The target was a bacterial DUF5348 domain-containing protein.

Target sequence, possibly a single domain: MKIVDITPCYRITLENGSYGMETYIDTDSKLRITFDDGKTLTGYIERVEYGTYPDENDTLIIRAEDDKLYILVGNGITDIEELSE

Starting nanobody, numbered sequentially along the chain: QVQLQESGGGLVQAGGSLRLTCALSERIDSIYFLGWFRQPPGKEREFVASLLVSEGSTHYTDSVKGRFTISRDNAENTLYLQMNSLKTEDTAVYYCAALRTNSPIIPVDDLYWGQGTQVTVSS

Co-folded model of the target and the binder:
């Protein structure tokens, strides 16, 4: 067997009862984030700031398509999906 | 409109401590997001720390963890940043920022900003 690919990614866990809802996003991929009011944010991961488990959640900073920065620290994310370019 | 006024900056030797203070024009418990950002010389403004008031959760950029503590005093209507074990790379203008609206997403351009306070850490 030989190595054919190595891809860096983030494993992102959204709150879902006793288990997290996990998704894998390549570090350089475009993504779409959906909120509980039905709005979406599309962009790229600019930065990840890791919290100290279990008392501090991780923080995601997104550079959106309009080149503006958004900090995702609050509640209300319903989905994160990787988009094809 | 939320108005914010920073104070407590200054010149300090590496390894020293400073406490930044941010006075708010509104009651702190009517605010959702409170944060500290900094702008190092010649660089973009960057996230330092945040506090979600209704949830009580705090977040820190990796470079300041264990050294900086964000906190608040509701009675004094004040946000704090306690900065310990300061390093020369902490030299920046520090800004406090606020957003009233409860949101999972904090648009950096829509934050209410203070005027900034200079922190200079000498070796």

All structures and binding changes described here were predicted by computer, and none was measured in the lab.

The first variant was F33M/H59R. The binder's Phe33, in CDR1, had grazed target Val73, and its His59, in CDR2, had packed against the same residue. When this variant was assessed, its predicted binding was weaker than that of the starting design, which remained the current lead. No reliable pose emerged, so the loss could not be traced to either substitution.

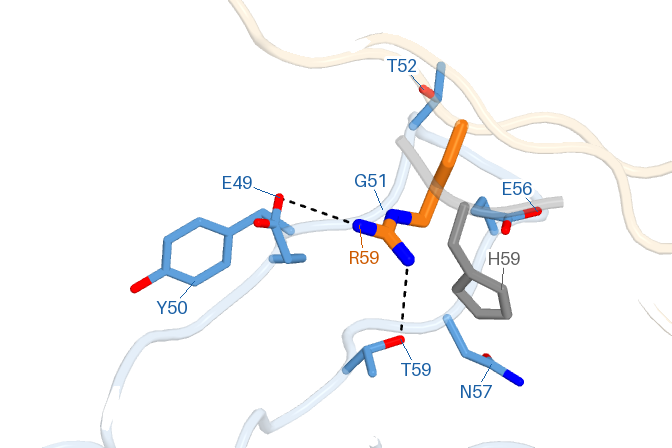
H59R near target Glu49, Glu56, Asn57 and Thr59, with the old side chain gray, the new one orange and target residues blue. The close-ups each come from a single predicted structure, whose polar contacts are dashed; some don't hold up in repeat predictions, and the text doesn't count them.

In T58D/D109L, the binder lost Thr58 of CDR2, which had brushed target Glu56, and Asp109 of CDR3, which had brushed target Lys68. The computed comparison with the current lead was negative for binding. The variant could not be placed with confidence. Adding an acid near a glutamate and removing one near a lysine might both have been unfavorable.

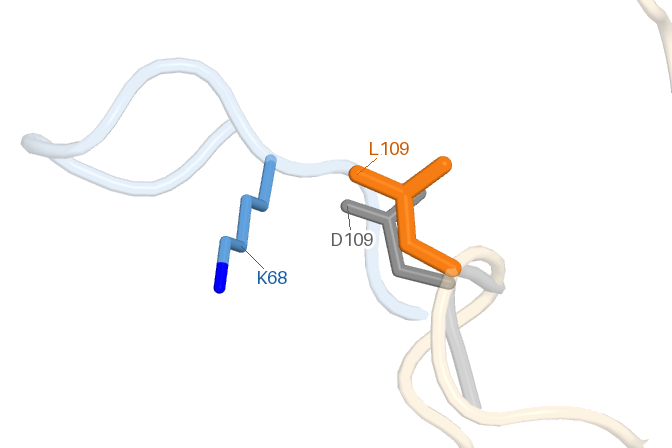
D109L beside target Lys68.

S103A/I106M altered CDR3. The binder's Ser103 had only skimmed target Gly74, whereas Ile106 had made a backbone-to-backbone hydrogen bond with target Ile71 and packed against it and Val73. Binding dropped in the model, and the current lead stayed. The pose was again uncertain. Methionine may have supported the backbone pairing less well than beta-branched isoleucine, which favors extended chains, but its effect was not isolated.

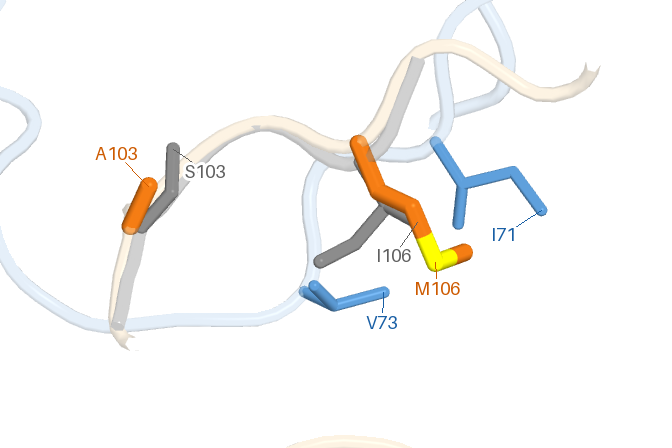
I106M and S103A with target Ile71 and Val73.

I105Y replaced a CDR3 isoleucine that had packed against target Phe35, Leu41, Tyr70 and Leu72. With this substitution, the binder was predicted to bind more tightly, and the variant became the current lead. Tyr105 rested on target Phe35 and Tyr70, while the binder's Pro104 lost its backbone hydrogen bond to target Val73. A ring probably suited these aromatic neighbors well enough to outweigh the lost contacts.

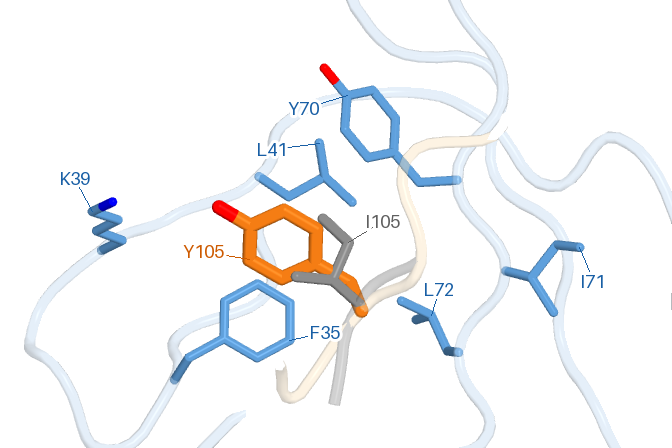
I105Y among target Phe35, Leu41, Tyr70 and Leu72.

S57Q lengthened a CDR2 serine that had no stable contact with the target. Predicted binding for this variant was on par with that of the current lead, which was kept. Gln57 only grazed target Asn57 and Val73, apparently too lightly to matter.

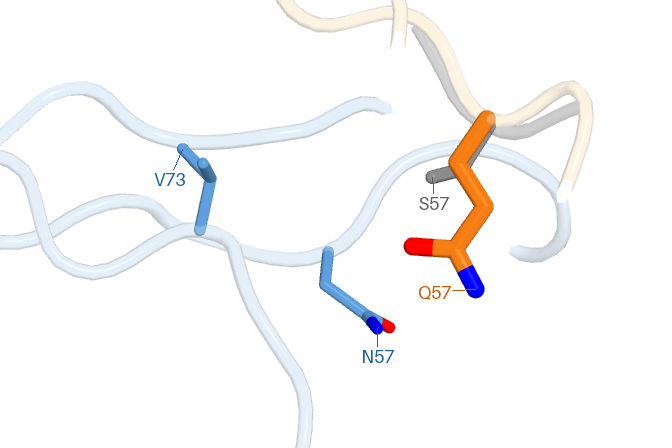
S57Q near target Asn57 and Val73.

T58S/H59T changed neighboring CDR2 residues, the threonine that had brushed target Glu56 and the histidine that had lain against target Val73. The computed result was positive for binding, making this variant the current lead. The binder's Ser58 formed backbone-to-backbone hydrogen bonds with target Asp55 and Asn57. Its Thr59 packed against target Glu49 and Thr59, hydrogen bonding to the latter, and its Ser57 gained a hydrogen bond to target Asn57. Some contacts disappeared, including the bond from the binder's Tyr60 to target Glu56. The smaller side chains seemingly let CDR2 settle against this polar loop.

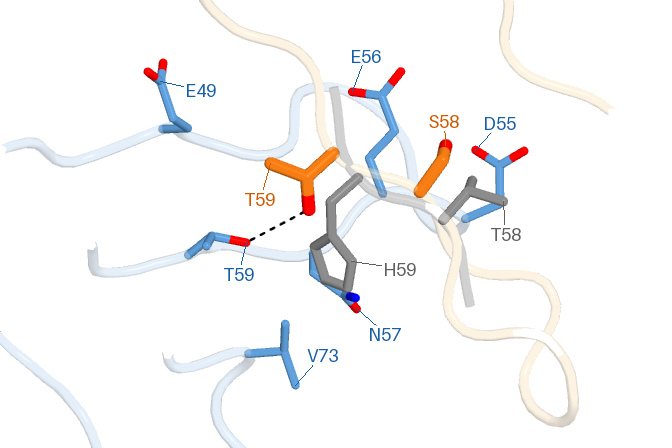
H59T and T58S with target Glu49, Asp55, Asn57 and Thr59.

E55H/S57Y replaced the binder's Glu55 and Ser57 in CDR2, which had hydrogen bonded to target Asn75 and Asn57, respectively. Modelled binding fell, and the variant was set aside. His55 scarcely reached target Asn75, and Tyr57 simply lay against target Asn57. The lost hydrogen bonds were a likely cause, though their shares could not be separated.

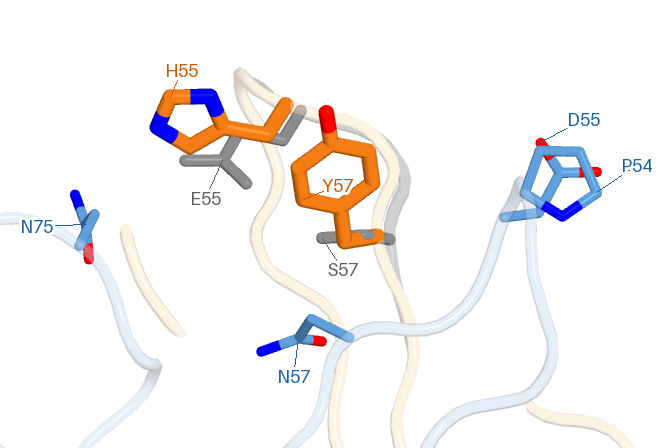
S57Y and E55H with target Asn57 and Asn75.

S57Q was then made in the current lead, where the binder's Ser57 had its hydrogen bond to target Asn57. Once glutamine was in place, the binder was expected to bind more loosely, so serine stayed. Gln57 packed against the asparagine without bonding to it. The same substitution had been neutral earlier, presumably because the serine then had no bond to lose.

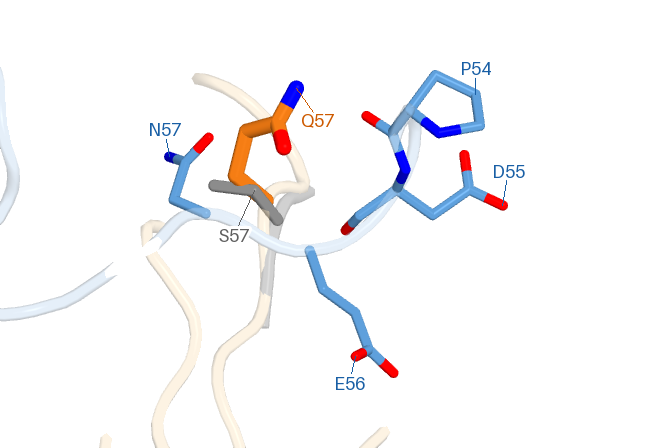
S57Q beside target Asp55, Glu56 and Asn57.

S58M changed the CDR2 serine whose backbone had paired with target Asp55 and Asn57. This variant's predicted binding matched that of the current lead, which stood. Met58 preserved the pairing and added packing on target Asp55. The position seemed to act through its main chain, which methionine could supply equally well.

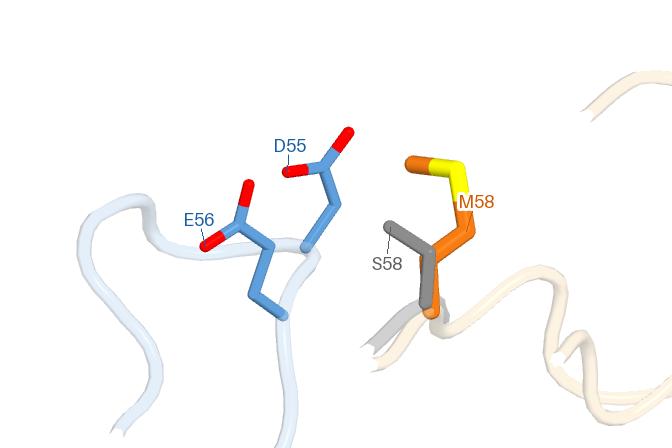
S58M near target Asp55 and Glu56.

Y105W enlarged the CDR3 ring that, in the current lead, lay against target Phe35, Tyr70 and Leu72. The computed outcome was unfavorable for binding, and tyrosine was retained. Trp105 kept these partners and also reached target Lys39. The contacts did not explain the loss, although the larger indole may have fitted the patch less comfortably.

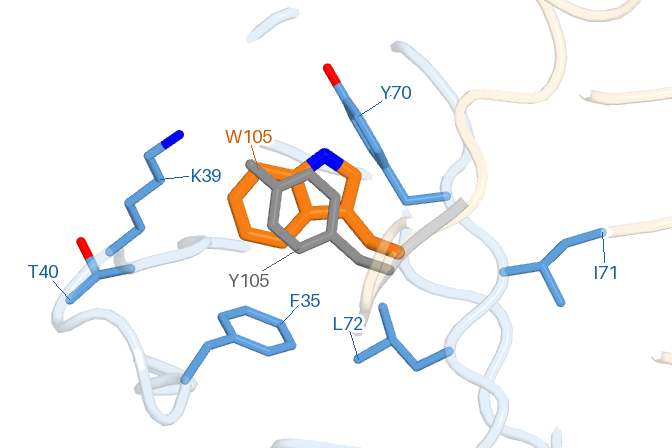
Y105W among target Phe35, Lys39, Tyr70 and Leu72.

S57P/Y105L removed both the binder's serine that had bonded to target Asn57 and its tyrosine on target Phe35, Tyr70 and Leu72. Binding dropped steeply in the model, leaving the current lead in place. Pro57 only skimmed target Asp55 and Asn57, and the binder's Ser58 lost its backbone bonds to them. Leu105 touched the same residues as the original isoleucine. Rigid proline may have distorted CDR2 while leucine surrendered the aromatic advantage.

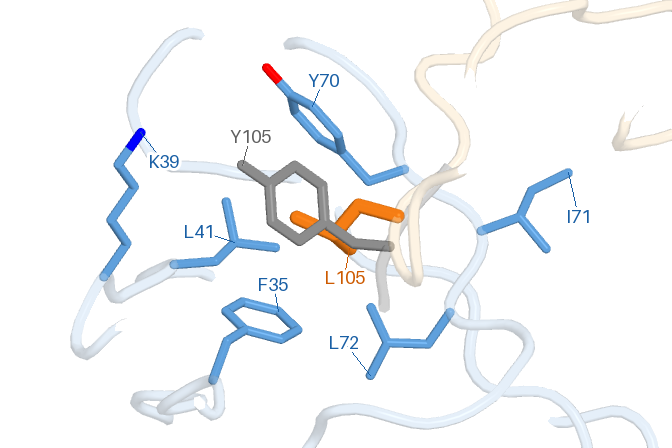
Y105L among target Phe35, Leu41, Tyr70 and Leu72.

L52I exchanged the CDR2 leucine resting on target Val73 for its isomer. With isoleucine there, the binder was predicted to bind much as before, and the current lead was unchanged. Ile52 also rested on target Val73, suggesting that this hydrophobic contact tolerated either branching pattern.

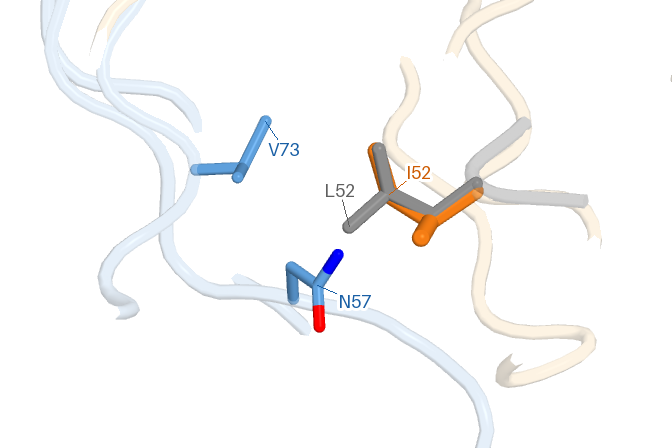
L52I near target Asn57 and Val73.

F33R/I106V changed the binder's Phe33, which by now grazed target Ile71, and Ile106, which packed against that residue and paired with its backbone. The variant's predicted binding was far weaker than that of the current lead, and it was discarded. The pose shifted. Arg33 formed a salt bridge with target Asp55 and contacted Tyr53 and Pro54, while Val106 kept the backbone bond but packed on target Val73. The binder's framework Phe37 left target Ile71, and its Phe47 left target Glu49 and Ile61. The salt bridge apparently could not make up for this displaced packing, though neither substitution could be blamed alone.

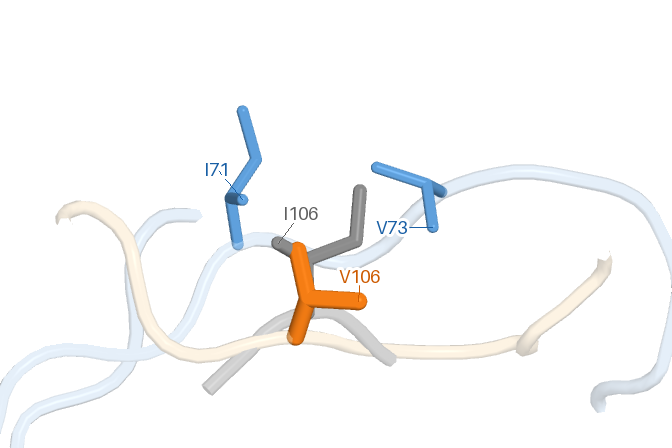
I106V with target Ile71 and Val73.

N102Y put a ring on a CDR3 position that had lacked any lasting target contact. The computed comparison favored the variant for binding, and it became the current lead. Tyr102 touched target Asp36, Asn75 and Gly76 only lightly, so its contacts offered little explanation for the gain.

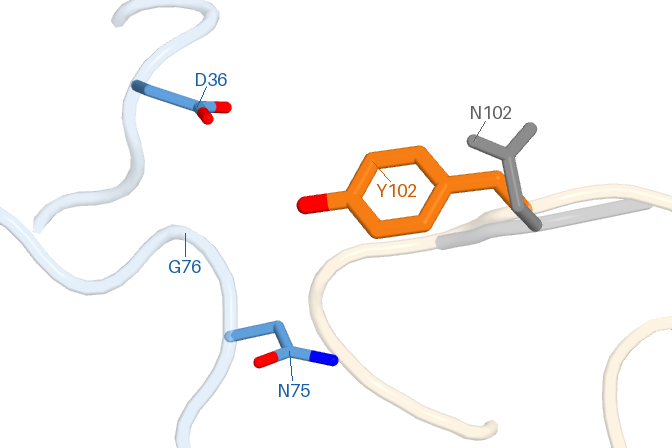
N102Y near target Asp36, Asn75 and Gly76.

P104G replaced the CDR3 proline that had packed against target Phe35 and Gly76. Modelled binding fell sharply, and proline was kept. Gly104 merely brushed these residues and target Asn75. Elsewhere, the binder's Glu55 lost its bond to target Asn75, and its Asp62 came near the like-charged target Glu49, although its Asp109 gained a salt bridge to target Lys68. Glycine probably removed both a packing surface and the stiffness that held CDR3 in shape.

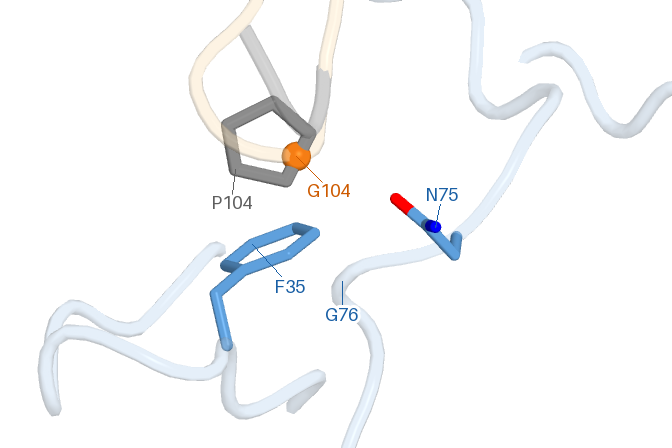
P104G with target Phe35, Asn75 and Gly76.

Y102E substituted an acid for the binder's tyrosine that had skimmed target Asp36, Asn75 and Gly76. The binder was then expected to bind about as well as before, and the current lead stayed. Glu102 made no stable contact, and the binder's Glu55 lost its bond to target Asn75. The earlier gain at this position therefore seemed not to require the ring's contacts.

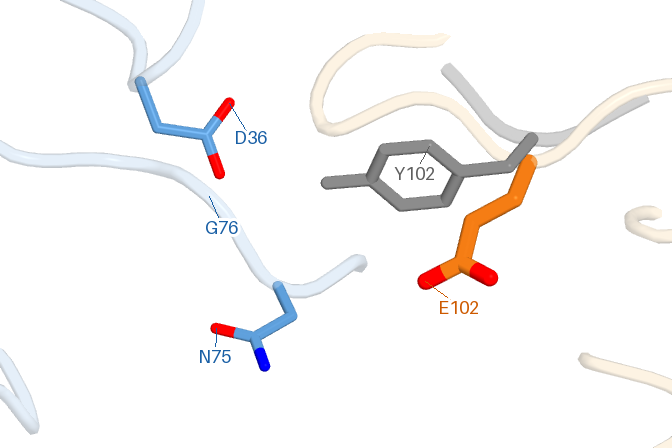
Y102E near target Asp36, Asn75 and Gly76.

L99R introduced a charge in CDR3, where the leucine had made no persistent target contact. This variant's predicted binding was level with that of the current lead, so it was not carried forward. Arg99 also found no partner, which probably explained the tolerance, although packing around target Ile71 was rearranged.

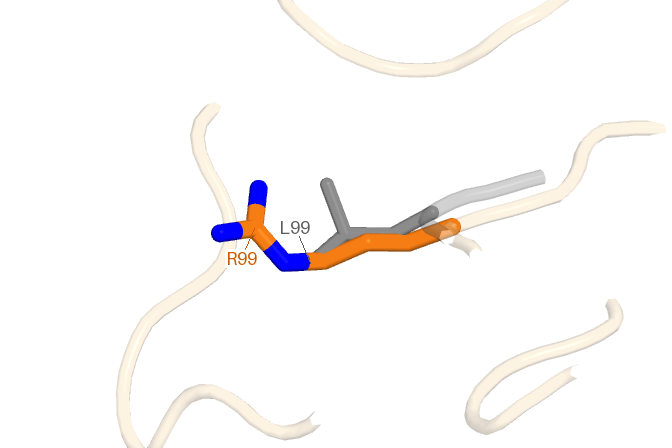
L99R, with no target residue close enough to be drawn.

S58T restored the original CDR2 threonine where serine had paired with the backbone of target Asp55 and Asn57. The computed outcome was flat for binding, and serine remained. Thr58 kept the pairing, and the binder's Tyr32 gained a hydrogen bond to target Asn75. This reversal suggested that H59T had supplied the benefit of T58S/H59T.

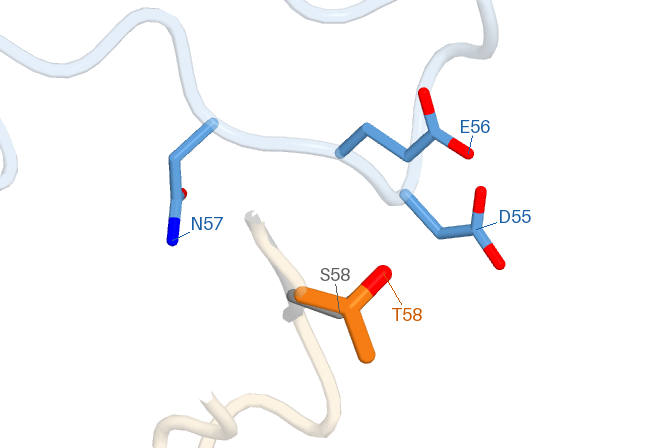
S58T beside target Asp55, Glu56 and Asn57.

Y102T/P107M replaced the CDR3 tyrosine that had grazed target Asp36, Asn75 and Gly76, along with the proline that had rested on target Tyr70. Binding declined greatly in the model, and the variant was dropped. Thr102 had no stable contact, while Met107 still lay on target Tyr70. The binder's Phe47 lost its packing on target Ile71, and its Thr59 left target Glu49. Since position 102 had tolerated glutamate, losing the proline's rigidity was the likelier cause, though this was not tested alone.

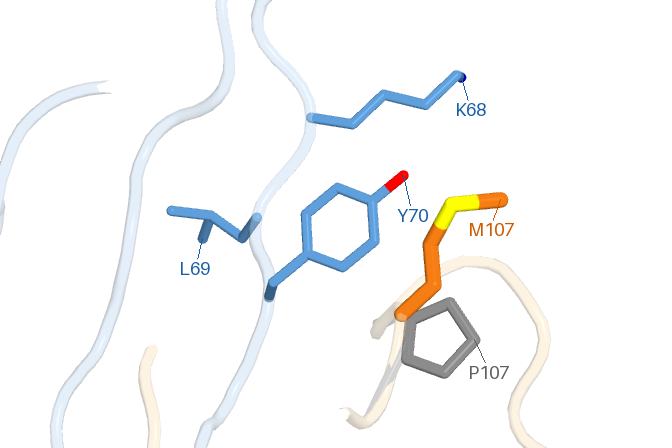
P107M with target Lys68, Leu69 and Tyr70.

The best design overall carried T58S/H59T/N102Y/I105Y. It had a confidently modelled interface and was predicted to bind far better than the starting nanobody.

Final sequence: QVQLQESGGGLVQAGGSLRLTCALSERIDSIYFLGWFRQPPGKEREFVASLLVSEGSSTYTDSVKGRFTISRDNAENTLYLQMNSLKTEDTAVYYCAALRTYSPYIPVDDLYWGQGTQVTVSS

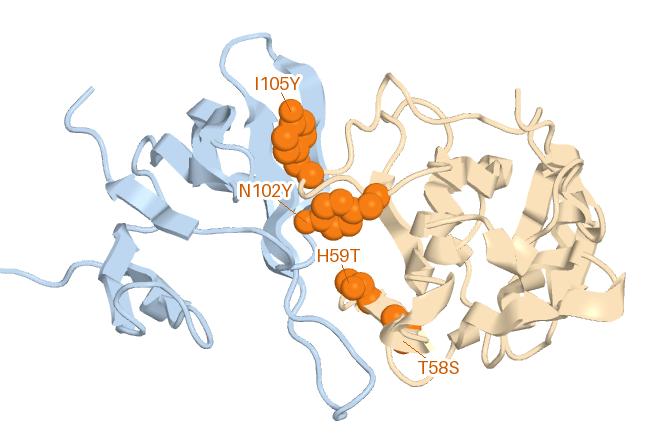
The final complex, with the target pale blue, the binder pale orange and side chains that differ from the start as orange spheres.

The predictions favored a binder whose CDR3 ran along the target's strand, with Ile106 and Val108 pairing with the backbone of target Ile71 and Leu69. Target Phe35, Tyr70 and Leu72 were best served by tyrosine at binder position 105, rather than isoleucine or tryptophan, alongside proline at 104 and probably at 107. Framework Phe37 and Phe47 covered target Ile71, and either leucine or isoleucine at binder position 52 suited target Val73.

On the polar side, the predictions favored small hydroxyl side chains in CDR2, with Ser57 bonding to target Asn57 and the binder's Thr59 to target Thr59. Binder position 58 contributed its backbone and accepted serine, threonine or methionine. Framework Thr61, Asp62 and Lys65 added hydrogen bonds to target Glu49 and Tyr50. Binder position 99 tolerated arginine, and 102 did better with tyrosine than asparagine, with glutamate comparable to tyrosine. The changes to avoid, by these predictions, were glycine at 104, larger residues or proline at 57 once its hydrogen bond had formed, and substitutions that pulled the framework rings off the target's strands.